# Substitutions in a nanobody against an Actinomycetota DNA-binding protein

The target was a DNA-binding protein from Actinomycetota.

Target sequence: MAFRKAVQRLTTPVDELDREDLAAFCSARGFVPIPSIEPRTRVSTGGEVRSVRIVPRAGAPALEVTFSDGNASATAVFLGRRKIAGMAAGRKLAVTGMVALDGKQLMLYNPEYTFIG

Starting nanobody, numbered sequentially: EVQLVESGGGLVQPGGSLRLSCAASGRTSNVVYMGWYRQAPGKGRELVAGIATGSDWTGYADSVKGRFTISRDNAKNTLYLQMNSLRPEDTAVYYCAFYVKRPGRTYIFATPYWGQGTLVTVSS

Modelled complex:
Amino acid sequence: MAFRKAVQRLTTPVDELDREDLAAFCSARGFVPIPSIEPRTRVSTGGEVRSVRIVPRAGAPALEVTFSDGNASATAVFLGRRKIAGMAAGRKLAVTGMVALDGKQLMLYNPEYTFIG
Amino acid sequence: EVQLVESGGGLVQPGGSLRLSCAASGRTSNVVYMGWYRQAPGKGRELVAGIATGSDWTGYADSVKGRFTISRDNAKNTLYLQMNSLRPEDTAVYYCAFYVKRPGRTYIFATPYWGQGTLVTVSS
Repeated sequence: MAFRKAVQRLTTPVDELDREDLAAFCSARGFVPIPSIEPRTRVSTGGEVRSVRIVPRAGAPALEVTFSDGNASATAVFLGRRKIAGMAAGRKLAVTGMVALDGKQLMLYNPEYTFIG
Repeated sequence: EVQLVESGGGLVQPGGSLRLSCAASGRTSNVVYMGWYRQAPGKGRELVAGIATGSDWTGYADSVKGRFTISRDNAKNTLYLQMNSLRPEDTAVYYCAFYVKRPGRTYIFATPYWGQGTLVTVSS
């Protein structure tokens, strides 16, 4: 289950392999699909980190982590942080927290998180 | 429990069309998302198209945009995938999945249910 077949590692580009594993990863964990998340609910969701950036908010740093479940993306915002060890593109991530809508982007402020894999 | 049966796969020439169906039975209340996925030989399962039940959201993989259309018939509890302008790269087993919302103690999660798949082969 949590491994990739030898053929996958030898013949499949990394991006394709990550995309393929992402569907299996999200379905196995009971994550709410990002397109189905309603704002102002507390959900269990997750996916693969696509970008990490530092963005000032109210005069302090915030670490913005955008992740995708293969359907859509959402952003975890960690207020007062410039860095979280291990938080980088390609990381598989479980996220639990209250969801807010900012424009068209779903945001989770200071959510609980777990690195997976 | 939700049980899903896919149908409509087969052998088709490049440029042809197929329509896949996914019939659902069992308890379909609280379904929040329905999707078509595919798995080519030696590859993992990837999203093809999805539809959220609580909004107007639909989404497509870049490789199928403009060629495939996802739709549903709530009265028949059936999800469809109209596949036009088929290419050899579309050859795969196609699976449908229905996601059922489950309230937890402190957060909401979703349980996916999968069909057994239907084979689509695009070849001359």

All structures and binding effects described here came from computational prediction, not from experiments at the bench.

## CDR1, CDR2 and CDR3 side chains

The first variant combined Y33I and T106S. The nanobody's Tyr33 lay against target Pro33, Pro35 and Asn71 and hydrogen-bonded to Asn71, while its Thr106 made a backbone hydrogen bond to target Arg42. Following these substitutions, predicted binding was far worse than for the starting template. No reliable arrangement emerged. Isoleucine lacks tyrosine's ring and hydroxyl, a plausible cost, though neither substitution was tested alone.

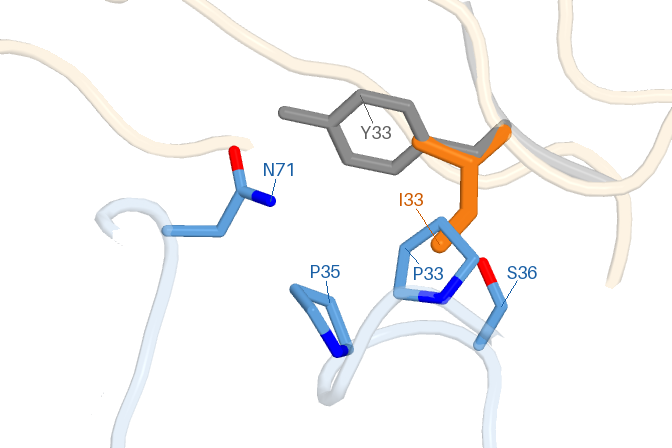
Y33I overlaid on the template's pose near target Pro33, Pro35 and Asn71, with the old side chain gray, the new one orange and target residues blue. Throughout, dashed lines are the polar contacts of just the one model drawn; the text follows the consensus of the predictions, so the two can differ.

Next came W57F and A110M. Trp57 rested on target Pro35 and Asn71, and Ala110 touched target Val32 while bonding backbone to backbone with target Gly30. The modelled complex was much less tight than the template's. Its geometry was uncertain, so a smaller ring at 57 and crowding at 110 both remained possible causes.

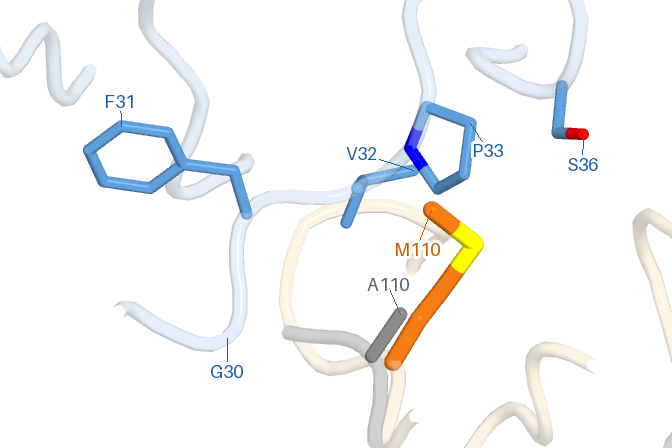
A110M overlaid on the template's pose near target Gly30, Val32 and Pro33.

Y99F and A110G trimmed Tyr99, which touched target Pro33, and Ala110, beside target Gly30 and Val32. Given this pair, the model expected greatly diminished binding. It could not place the nanobody with confidence. Glycine removes alanine's methyl group and makes the backbone more flexible, which may have unsettled the pairing with Gly30.

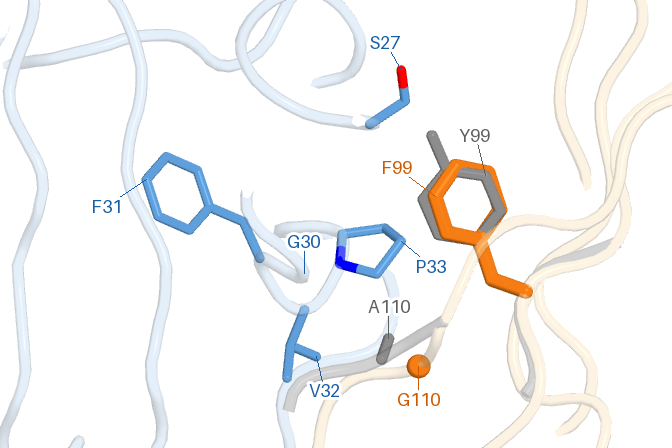
A110G and Y99F overlaid on the template's pose near target Gly30, Val32 and Pro33.

Y99G and A110R altered the same contacts with target Pro33, Gly30 and Val32. By the prediction, they strongly disfavored complex formation. No trustworthy structure resulted, but losing a ring and introducing a long, charged side chain could each suit this nonpolar patch poorly.

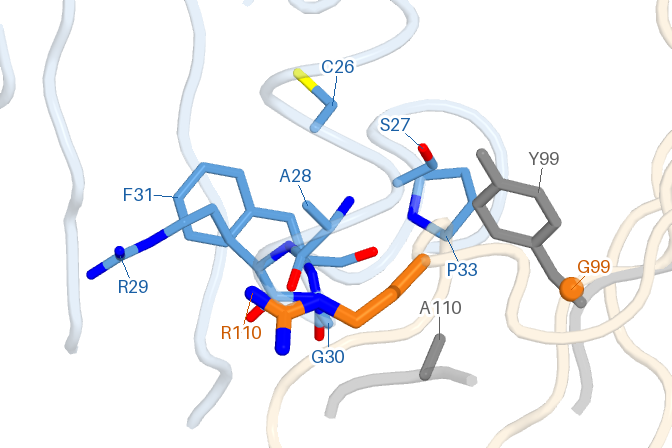
A110R and Y99G overlaid on the template's pose near target Ser27, Gly30 and Pro33.

Y33E and Y107D replaced Tyr33, at the target's prolines and Asn71, and Tyr107, which covered target Arg42, Val43, Ser44 and Thr96. Engineered into the template, they sharply loosened computed binding. The docking was unresolved. Carboxylates are costly to bury, and even the nearby target Arg42 apparently offered too little compensation.

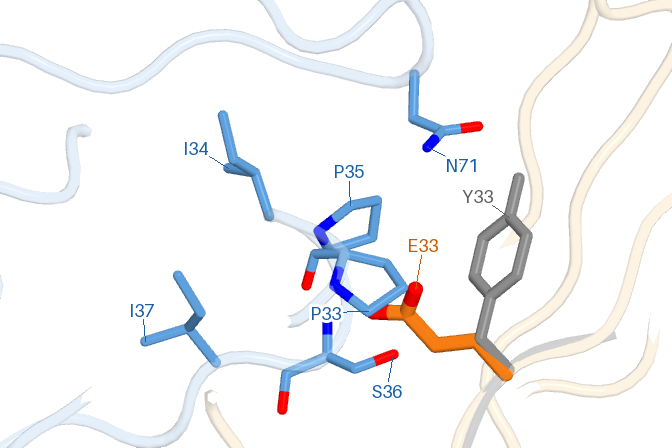
Y33E overlaid on the template's pose near target Pro33, Pro35 and Asn71.

## The target surface around Pro33 and Ile37

S55R changed a CDR2 serine with no persistent target contact, and the accompanying Y99F changed the ring against target Pro33. Following both, the target was predicted to be bound far better, and this variant became the template. Arg55 hydrogen-bonded to the backbone of target Ile37, and Phe99 touched target Ser27 as well as Pro33. Arginine's reach probably helped, although the credit could not be divided. Phe99's presence here also pointed to A110G as the likelier problem in their earlier pairing.

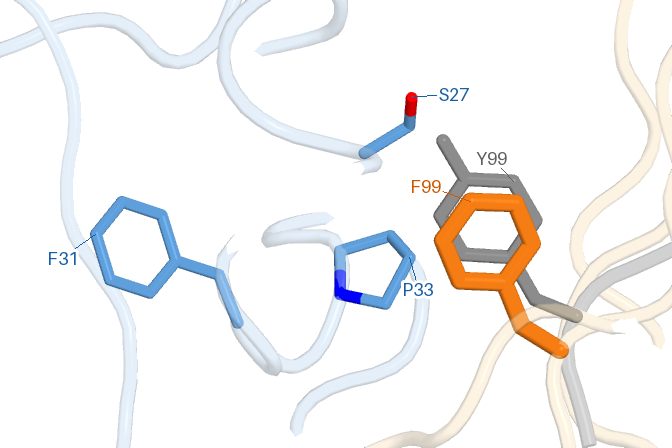
Y99F beside target Ser27, Phe31 and Pro33.

R55K, A110R and P112M then replaced the arginine bonded to target Ile37, the alanine at target Gly30 and Val32, and a proline that had lain against target Ser27 in the starting design. The complex was expected to be far weaker than the template's. With no dependable structure, the cause was unclear, though A110R had now appeared in poor variants with different partners.

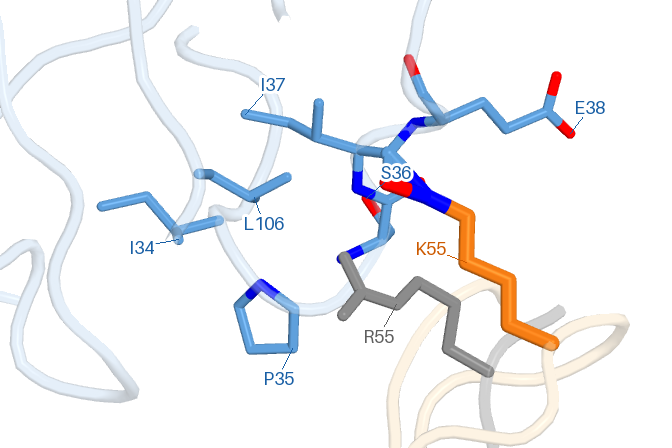
R55K near target Pro35, Ile37 and Glu38.

## The Arg42–Ser44 strand and its neighbors

The next variant carried V31T, V32I and Y107T. The nanobody's Val31 made no regular contact, its Val32 touched target Ser36, and its Tyr107 spanned target Arg42 to Ser44 and Thr96. Given these substitutions, the model expected improved binding, and all were carried forward. Thr31 stayed clear of the target and Ile32 kept Ser36. Thr107 gave up Thr96 but held the strand and hydrogen-bonded to Arg42.

Elsewhere, framework Arg45 formed a salt bridge with target Asp21, Ile108 reached target Val32 and Phe109 met target Ser44, while Tyr33 lost its hydrogen bond to Asn71. Threonine favors extended backbone and may have seated CDR3 better, but its contribution was not isolated.

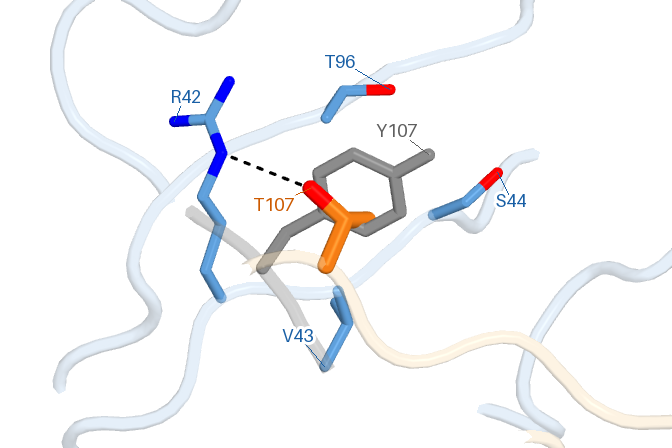
Y107T beside target Arg42, Val43, Ser44 and Thr96.

T106S and A110L followed. Thr106 now only grazed target Arg42, while Ala110 still held target Gly30 and Val32. The pair was predicted to disfavor the complex heavily. Ser106 remained marginal, and Leu110 touched target Val32 and Pro33 but lost the backbone bond to Gly30. Tyr33 also left target Asn71, and framework Tyr37 left target Ala23 and Asn71. The bulkier leucine probably pried the backbones apart.

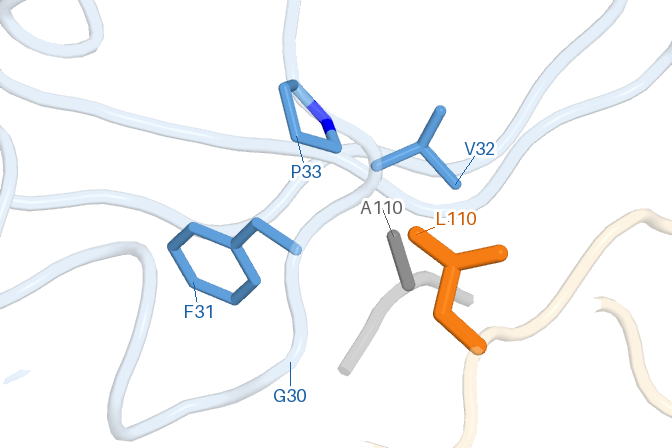
A110L beside target Gly30, Val32 and Pro33.

## CDR2 and the Pro35–Glu38 segment

A52I, G54I and F109I replaced Ala52, against target Pro35 and Ser36, Gly54, just brushing target Glu38, and Phe109, on target Ser44. Built into the template, they greatly loosened predicted binding. The nanobody shifted: Ile52 met target Phe3, Ala6, Val7 and Leu10, Ile109 met target Val14, and Ile54 found no lasting partner. Arg55 lost target Ile37 and Glu38, and Tyr33 lost Asn71. Isoleucine may have been too large for Ala52's original space.

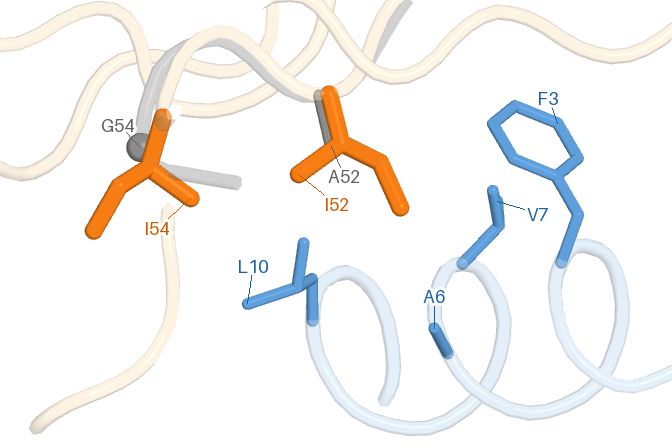
A52I and G54I near target Phe3, Ala6, Val7 and Leu10, with the template laid onto the variant's pose.

G54I was then paired with P103I. Gly54 skimmed target Glu38, and Pro103 had no consistent contact. Following these substitutions, modelled binding was better, and the variant became the template. Ile54 lay against Glu38, presumably along its aliphatic portion, while Ile103 stayed off the target. Ile32 gained a backbone hydrogen bond to target Ser36, and Tyr33 recovered its bond to Asn71. Tyr37 traded target Ala23 and Asn71 for Ala24, and Arg45 lost its packing against Asp21.

The added contact at 54 was a plausible benefit, though an indirect effect of Ile103 could not be excluded. G54I alone seemed unlikely to have caused the preceding shift.

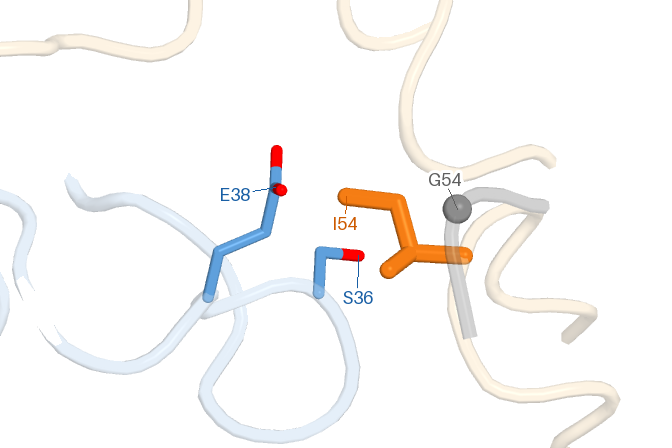
G54I beside target Ser36 and Glu38.

## CDR1 at Ser36 and the CDR3 contacts

I32V and T106D changed Ile32, which touched and backbone-bonded target Ser36, and Thr106, at the fringe of target Arg42. The computed complex was about as tight as the template's, and the template was kept. Val32 preserved both interactions, and Asp106 formed a salt bridge with Arg42. Exposed ion pairs often gain little because water already solvates both charges, which might explain the absence of a benefit.

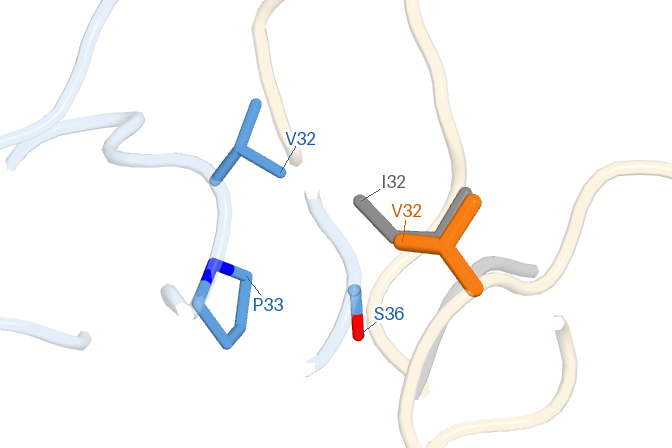
I32V beside target Val32, Pro33 and Ser36.

I32M and A110W altered the residue on target Ser36 and the alanine at target Gly30 and Val32. Given these, the model expected much poorer binding. It offered no convincing placement. Tryptophan was the stronger suspect, since every replacement of Ala110, larger or smaller, had accompanied a steep decline.

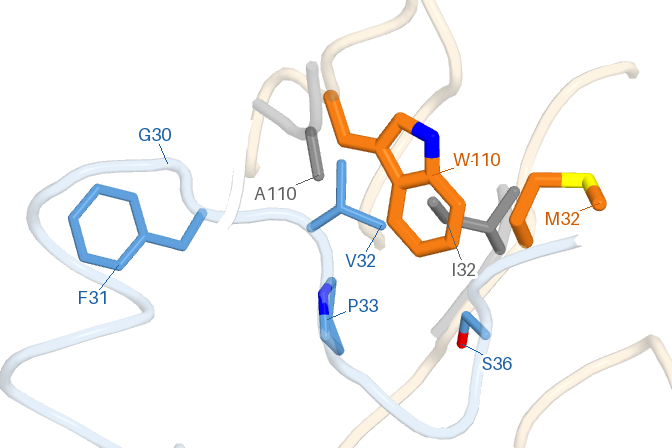
A110W and I32M near target Gly30, Val32, Pro33 and Ser36.

W57L, F99M and F109E removed the rings contacting, respectively, target Pro35 and Asn71, Ser27 and Pro33, and Ser44. Together they were predicted to work strongly against the complex. The binding mode was left undefined. Aromatic faces stack well on prolines, so their loss probably mattered, although the new charge at 109 might also have contributed.

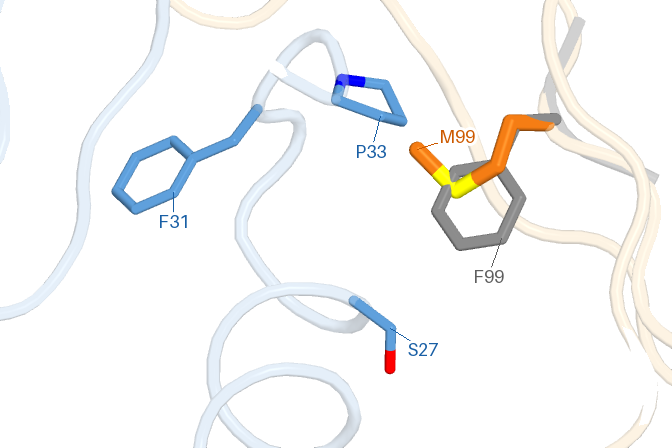
F99M overlaid on the template's pose near target Ser27, Phe31 and Pro33.

F99W and T107W enlarged Phe99, on target Ser27 and Pro33, and Thr107, on the target's Arg42–Ser44 strand. Introduced into the template, they severely weakened predicted binding. Trp99 kept the same partners, and Trp107 added target Thr96 but lost the hydrogen bond to Arg42. Framework Tyr37 and Arg45 both left target Ala24, and Arg45 lost a backbone bond to Asp21. The extra bulk may have tilted the framework away.

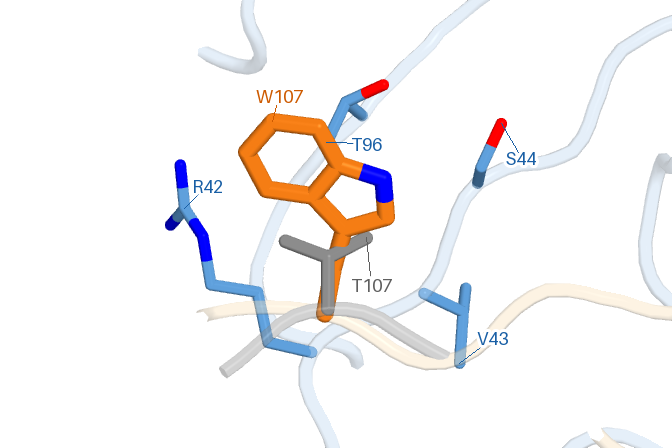
T107W beside target Arg42, Val43, Ser44 and Thr96.

I32V and R55S restored starting residues in place of Ile32, at target Ser36, and Arg55, by now hydrogen-bonded to the backbone of target Pro35. Following these reversions, predicted binding was far worse. No well-defined complex emerged. Because I32V had been tolerated alongside T106D, losing arginine's reach was the likelier cause.

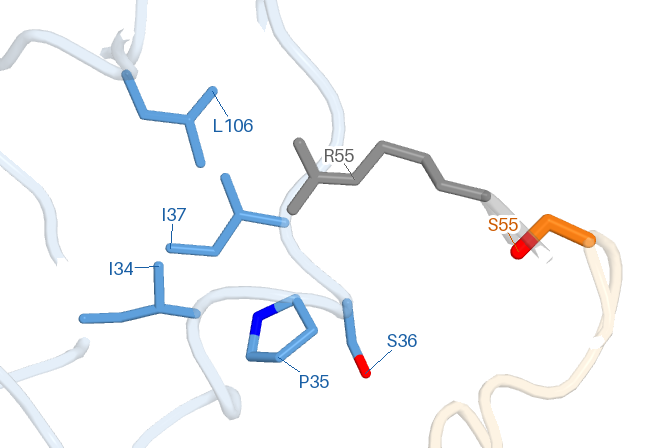
R55S overlaid on the template's pose near target Pro35, Ser36 and Ile37.

## What the target wants

The best design carried V31T, V32I, G54I, S55R, Y99F, P103I and Y107T. It had a confidently modelled interface and was predicted to bind far better than the starting nanobody.

Final sequence: EVQLVESGGGLVQPGGSLRLSCAASGRTSNTIYMGWYRQAPGKGRELVAGIATIRDWTGYADSVKGRFTISRDNAKNTLYLQMNSLRPEDTAVYYCAFFVKRIGRTTIFATPYWGQGTLVTVSS

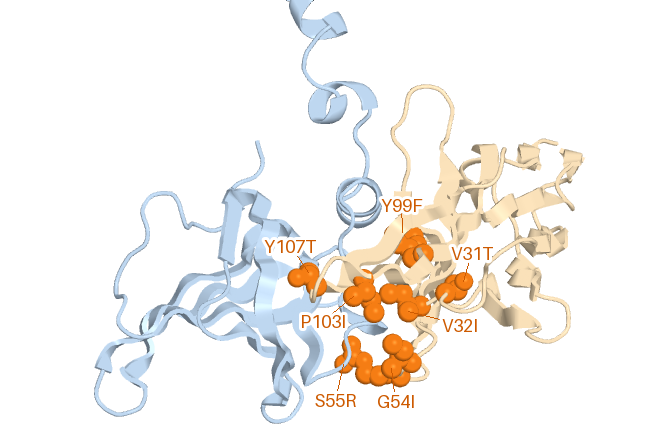
The final complex, with the target pale blue, the nanobody pale orange and side chains that differ from the start as orange spheres.

The predictions favored close backbone pairing by CDR3, with nanobody Ile108 against target Arg42 and Ser44 and Ala110 against target Gly30. Alanine was the only residue at 110 in well-ranked designs, and compact, polar threonine suited 107. Around target Pro33, Pro35 and Asn71, the favored designs kept aromatic Tyr33, Trp57 and Phe99, with a small Ala52, while Phe109 covered target Ser44. They also had arginine at 55 to reach the target's backbone, isoleucine at 54 against target Glu38, and isoleucine or valine at 32 against target Ser36. Framework residues 37 and 45 to 47 met the target around Asp21, Ala23 and Ala24.

The predictions argued against resizing Ala110, stripping those rings or replacing them with acids, shortening Arg55, and adding bulk at 52 or at 99 and 107 together. Since substitutions always came in groups, these preferences remained inferences, best supported at positions 55 and 110.